# Reading a nanobody interface with a Burkholderiales DUF5329 protein

Target, a DUF5329 domain-containing protein from Burkholderiales (possibly one domain of it): MFRRNFLVSMTSLLALGAARAAPAAHEQTRIEKLIRFVETQKDMKFVRNGTEYTCADAGRFLRGKLEAMGREVTTAREFIERIASKSSMSGQPYQVKFADGRTMLASQFLHEELKRLDSGATS

Starting nanobody (VHH): QLQLVESGGGLVQAGGSLRLSCTASGSTYEMGWFRQGPGKEREFVAVISRFSTTGYYVDSVKGRFTISRDNAKNTLYLQMNSLKSEDTAVYYCAAGRGFYSPYLYWGKGTRVTVSS

The site on the target has three parts: a helical face (D57, R60, F61, G64, K65, A68, M69), strand residues R48 and Y53 with the turn between them, and a loop running from S87 to Q92.

The nanobody initially meets the helix with F99, Y100 and P102 of CDR3, and the strands with Y29 and E30 of CDR1. Its S49 reaches the turn, V47 and Y56 span turn and loop, and F34, F44 and L104 rest against the loop.

Numbering is sequential along each chain, without an antibody scheme, and residues below are the nanobody's unless assigned to the target. All structures, and whether binding goes up or down, are computed predictions that no measurement has checked. Each candidate is built on and compared with the reference, meaning the best design so far.

## The turn and the helical face

The first candidate combines Y56V, at the end of CDR2, with S101R in CDR3, and is a poorer predicted binder. Y56 lies against target N49, G50 and Q92 and hydrogen bonds to Q92. Valine still touches target N49 and Q92 but loses G50 and the bond. Position 101 has no steady contact in either form, though nearby CDR3 contacts rearrange. Losing tyrosine's reach and hydroxyl is a plausible cause, but the two changes are not separated.

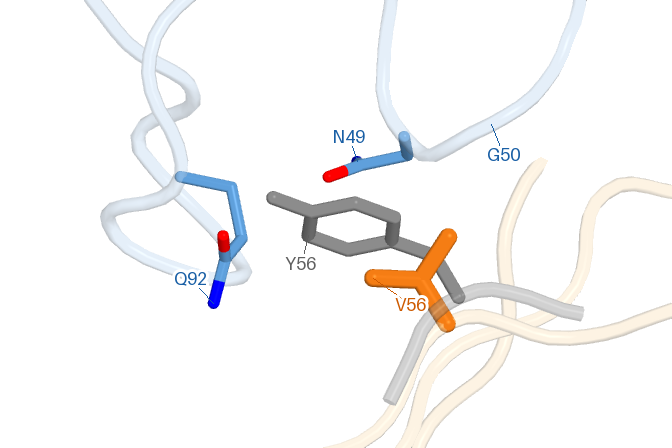
Y56V beside target N49, G50 and Q92, with the old side chain in gray, the new one in orange and target residues in blue. Each close-up shows one of several predicted models, with close polar atoms joined by dashes; the description keeps to bonds found in a majority of the models.

With Y100T in CDR3, predicted binding is about the same, and the reference stays. Threonine touches target F61 and G64 just as tyrosine does, which suggests the large ring adds little on this part of the helix.

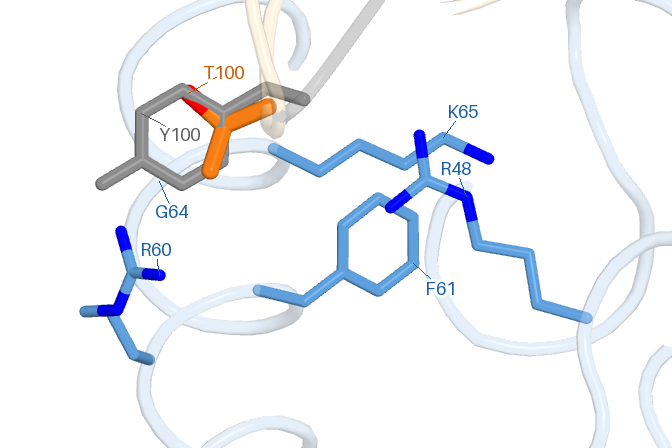
Y100T with target R48, R60, F61, G64 and K65.

Next door, F99P gives a poorer predicted binder. F99 sets its ring against target Y53, D57 and F61 while its backbone hydrogen bonds to target R48. Proline keeps the backbone bond but loses the packing, and Y29 also loses its hydrogen bond to target Y53. The ring appears useful because it joins aromatic surfaces on the strand and the helix.

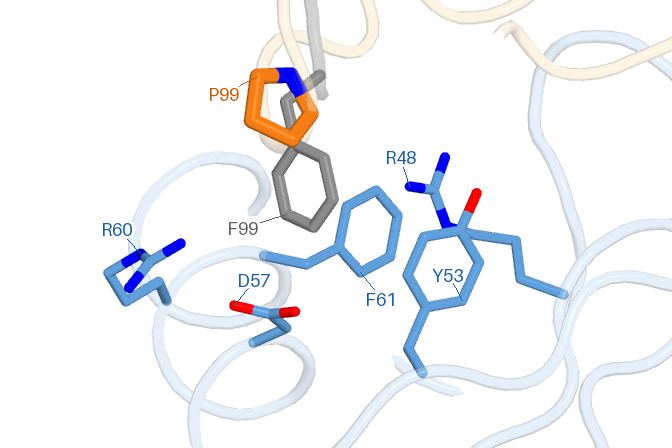
F99P with target R48, Y53, D57, R60 and F61.

Y100R makes a much poorer predicted binder. Where tyrosine rests on target F61 and G64, the variant has no reliable placement, so there are no new contacts to read. A positive charge may be unwelcome near target R60 and K65.

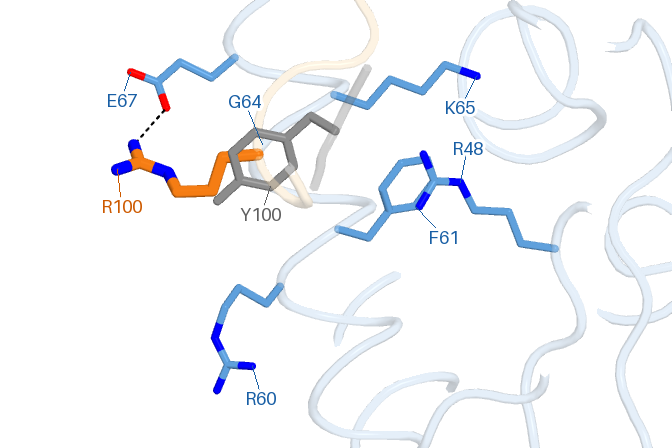
Y100R among target R60, F61, G64, K65 and E67.

Pairing E30D in CDR1 with F99P yields a poorer predicted binder. E30 forms a salt bridge with target R48, hydrogen bonds to target N49 and touches target M89. The shorter aspartate keeps all but the N49 bond, while proline only grazes target R48 and F61. Since F99P is unfavorable alone, the cost of E30D is unclear.

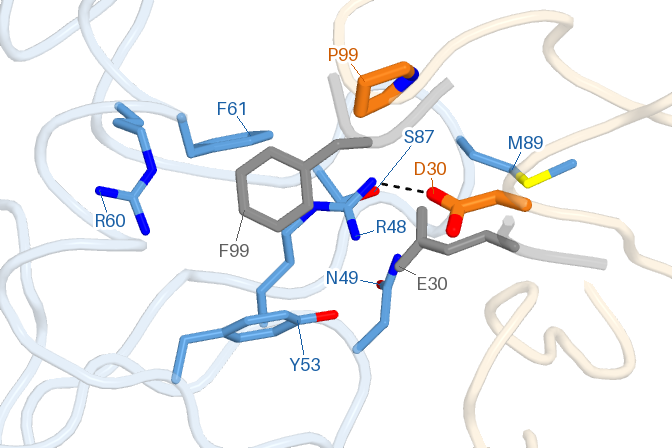
E30D and F99P with target R48, N49, Y53, F61 and M89.

## CDR2 and the contacts along the strands

F51G in CDR2 produces a better predicted binder and becomes the reference. Neither phenylalanine nor glycine holds a steady contact with the target, so the contacts do not explain the gain. Glycine might let the loop adopt a more comfortable backbone shape.

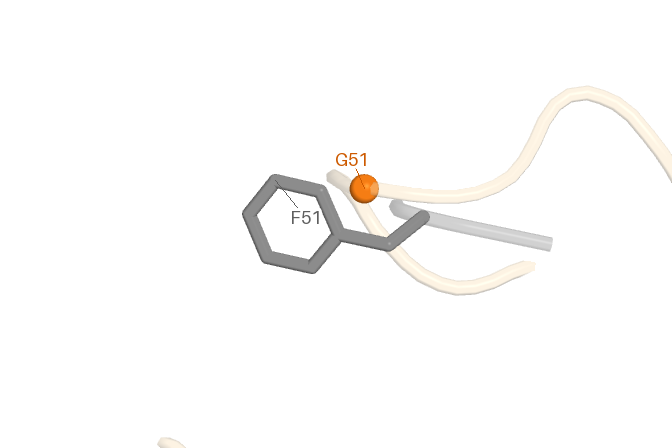
F51G, with no target residue near enough to draw.

On that background, E30V is a much poorer predicted binder. Glutamate supplies the salt bridge to target R48 and the hydrogen bond to target N49. Valine's side chain can make neither, and the complex is no longer modelled with confidence. The likely lesson is that this polar spot needs a carboxylate.

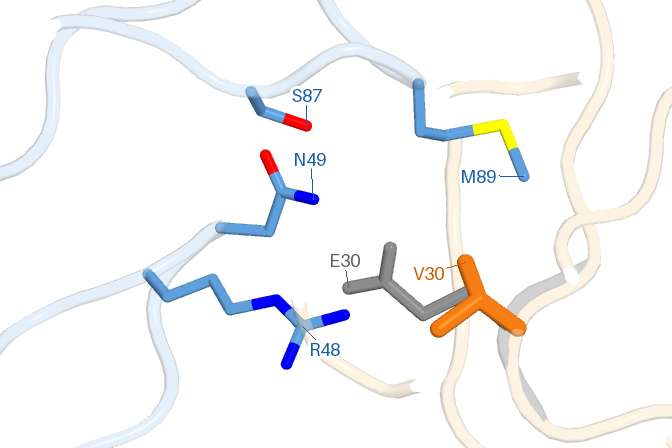
E30V, laid onto the reference pose, with target R48, N49, S87 and M89.

The F99V candidate comes out as a much poorer predicted binder. Valine retains the backbone bond to target R48 and contact with target Y53, and picks up target D57, but it no longer reaches target F61. Elsewhere, Y29 gains packing on target Y53 and Y56 loses target G50. A short branched side chain seems unable to cover the surface that the flat ring does.

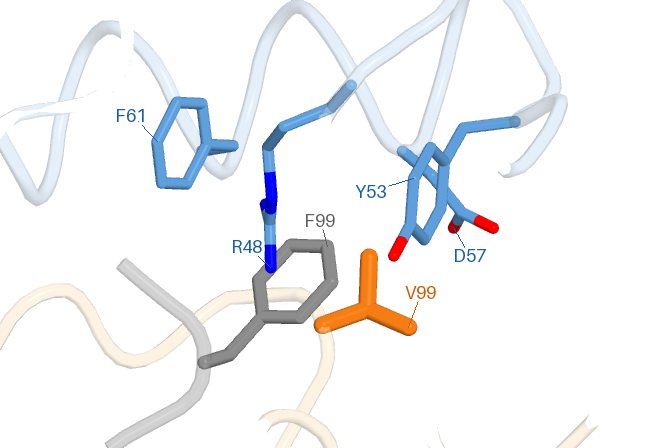
F99V with target R48, Y53, D57 and F61.

Y29T in CDR1 leaves a much poorer predicted binder. Tyrosine hydrogen bonds to target Y53, whereas threonine finds no lasting partner, and F99's backbone bond to target R48 disappears too. Both side chains carry a hydroxyl, so the difference probably lies in how far the ring extends it.

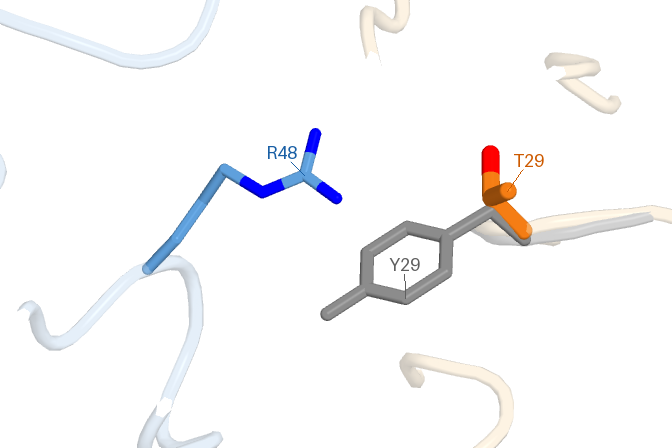
Y29T near target R48, with the old binder laid onto the new pose.

## CDR3 along the helix

Together, S52G in CDR2 and Y100S in CDR3 make a better predicted binder, and both join F51G in the reference. Position 52 has no steady target contact before or after. S100 keeps tyrosine's contacts with target F61 and G64, adds target K65, and hydrogen bonds to the backbone of target F61. F99 also gains contact with target R60. A small side chain may bring its hydroxyl closer to the helix backbone than threonine or tyrosine can, although S52G could share the credit.

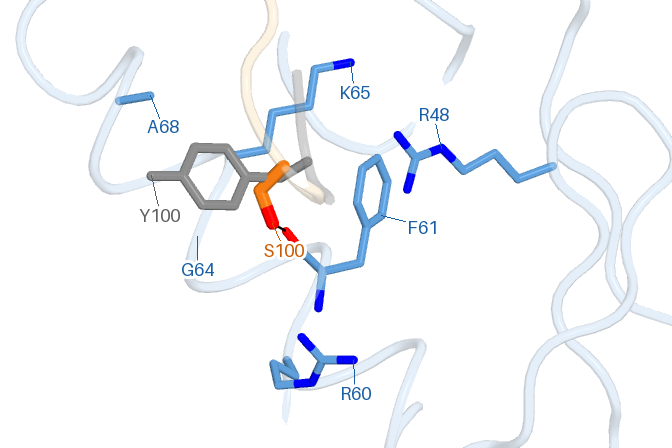
Y100S with target R60, F61, G64, K65 and A68.

Y29M with P102N is a much poorer predicted binder. Methionine loses the hydrogen bond to target Y53, and asparagine loses proline's nonpolar contact with target A68 and M69. Neither finds a steady replacement. The nanobody shifts, taking F99 away from target R48, Y53 and R60 and toward K65. The damage at position 29 echoes Y29T, so the share due to P102N is unknown.

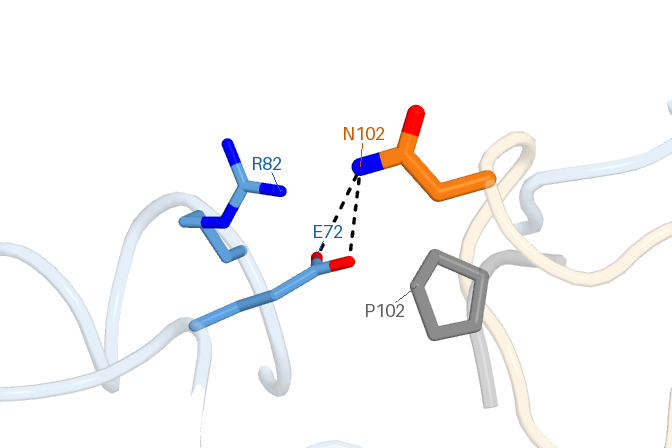
P102N near target E72 and R82, with the old binder laid onto the new pose.

Combining S49N in CDR2 with F99L results in a much poorer predicted binder. In the reference, S49 only brushes target Y53, whereas asparagine hydrogen bonds to target R48, N49 and Y53. These bonds come in a shifted pose, however, where leucine touches target G64 in place of F99's usual partners. E30 gains a bond to target S87, but Y29 loses target Y53 and S100 loses target F61. New hydrogen bonds apparently cannot make up for disrupting the existing arrangement, whichever change drives the shift.

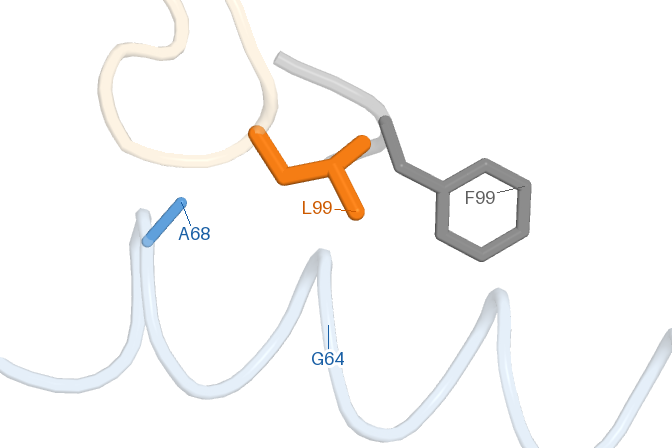
F99L near target G64 and A68, with the old binder laid onto the new pose.

## The framework face and the aromatic patch

V47H, on the framework face just before CDR2, is a much poorer predicted binder. Valine sits against target N49 and M89, while the histidine variant cannot be placed with confidence. A larger, more polar ring probably fits badly between the target's turn and loop.

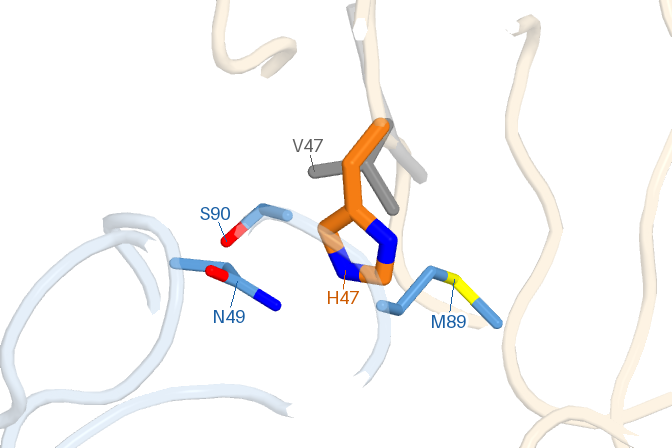
V47H with target N49, M89 and S90.

F99W gives a much poorer predicted binder. Tryptophan preserves the backbone bond to target R48 and the packing on target Y53, R60 and F61, and adds target D57. The visible loss is Y29's hydrogen bond to target Y53. The bigger ring may disturb that neighboring pair, though the contacts only partly explain so large a drop.

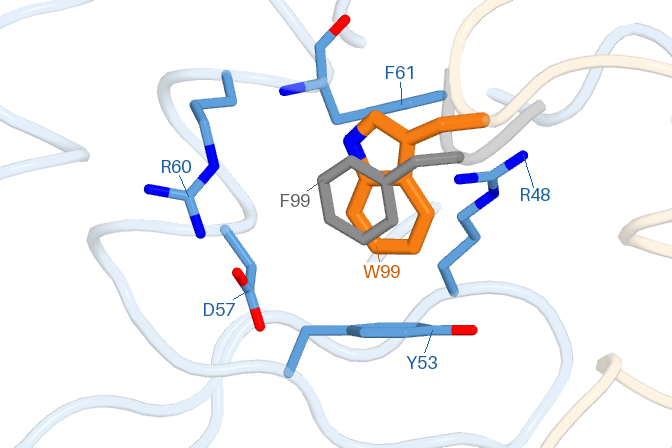
F99W with target R48, Y53, D57, R60 and F61.

With G32L, just after CDR1, plus F99L, the nanobody is a much poorer predicted binder. G32 lies at the edge of contact with target M89, and F99 covers target Y53, R60 and F61. The variant has no dependable pose. Leucine at 32 could crowd the methionine, and leucine at 99 lacks the flat ring, but neither change is tested alone.

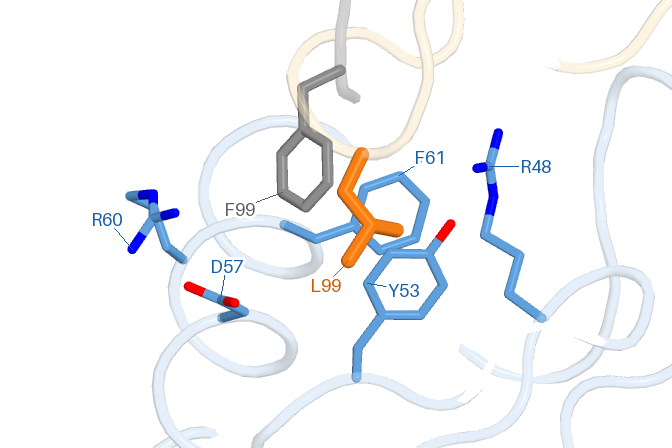
F99L with target R48, Y53, D57, R60 and F61.

## The CDR2 rim and the CDR3 tip

S49A and T53S, both in CDR2, give a better predicted binder and are carried into the reference. Alanine, like serine, only skims target Y53, and the nanobody's position 53 has no steady contact either way. The new contact is over in CDR3, where Y103 settles against target A68. Local contacts do not explain the gain, which may be an indirect effect of trimming CDR2.

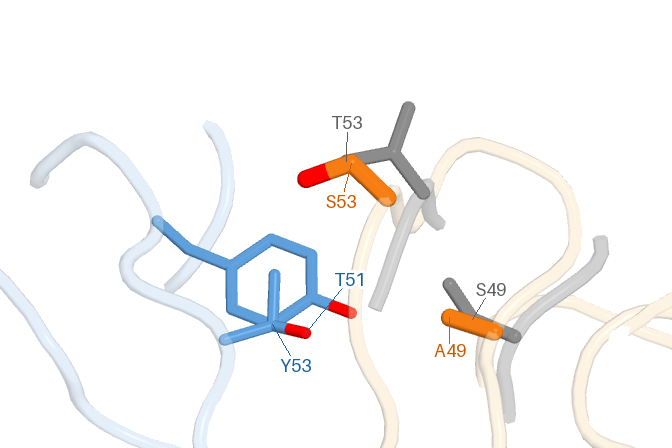
S49A and T53S with target T51 and Y53.

G52S with S100Y restores two starting residues and makes a much poorer predicted binder. S52 just grazes target T51, where glycine has no steady contact. Y100 keeps target F61, G64 and K65 and reaches target A68, but serine's bond to the target F61 backbone is gone. Y103 also loses its packing on target A68 and a hydrogen bond to that residue's backbone, perhaps because the tyrosines compete for space. The reversal supports G52 and S100 as a pair without separating them.

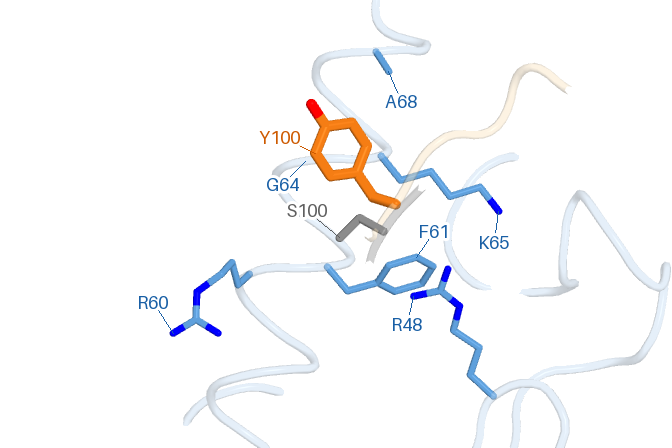
S100Y with target R60, F61, G64, K65 and A68.

## The interface as a whole

The best design carries S49A, F51G, S52G, T53S and Y100S. It is a much better predicted binder than the start, with a confidently modelled interface.

Final sequence: QLQLVESGGGLVQAGGSLRLSCTASGSTYEMGWFRQGPGKEREFVAVIARGGSTGYYVDSVKGRFTISRDNAKNTLYLQMNSLKSEDTAVYYCAAGRGFSSPYLYWGKGTRVTVSS

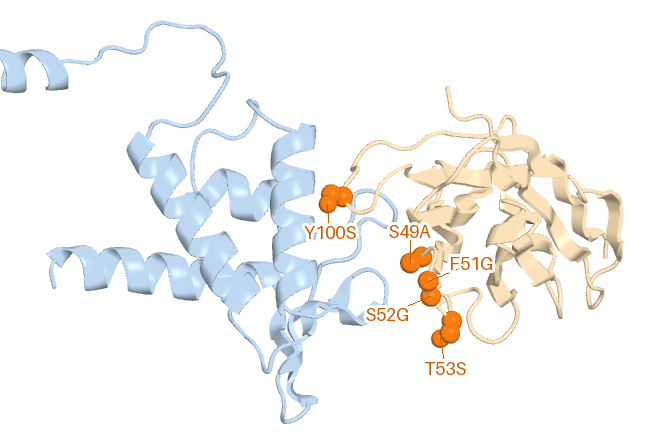
The final complex, with the target in pale blue, the nanobody in pale orange and side chains that differ from the start as orange spheres.

At the target's strands and turn, the predictions favor polar partners with enough reach: Y29 for target Y53, and E30 for target R48 and N49. Between strand and helix they favor phenylalanine at 99, where proline, valine and tryptophan each fare worse.

Along the helix, the favored design has a small hydroxyl side chain at 100 bonding to the target F61 backbone, followed by P102 on target K65, A68 and M69, and Y103 on target A68. At the loop, compact V47 joins F34 and L104 around target M89, F44 rests on target S90, and Y56 bonds to target Q92. F34, F44, Y103 and L104 are never varied, so their roles rest on modelled contacts alone. In CDR2, the predictions favor small residues, most clearly glycine at 51, even without direct contact.

The predictions argue against removing the acid at 30, shortening Y29, resizing F99, placing arginine at 100, or adding bulk beside target M89, as histidine at 47 does. They also disfavor new contacts that come at the expense of the existing bonds to target R48, Y53 and F61.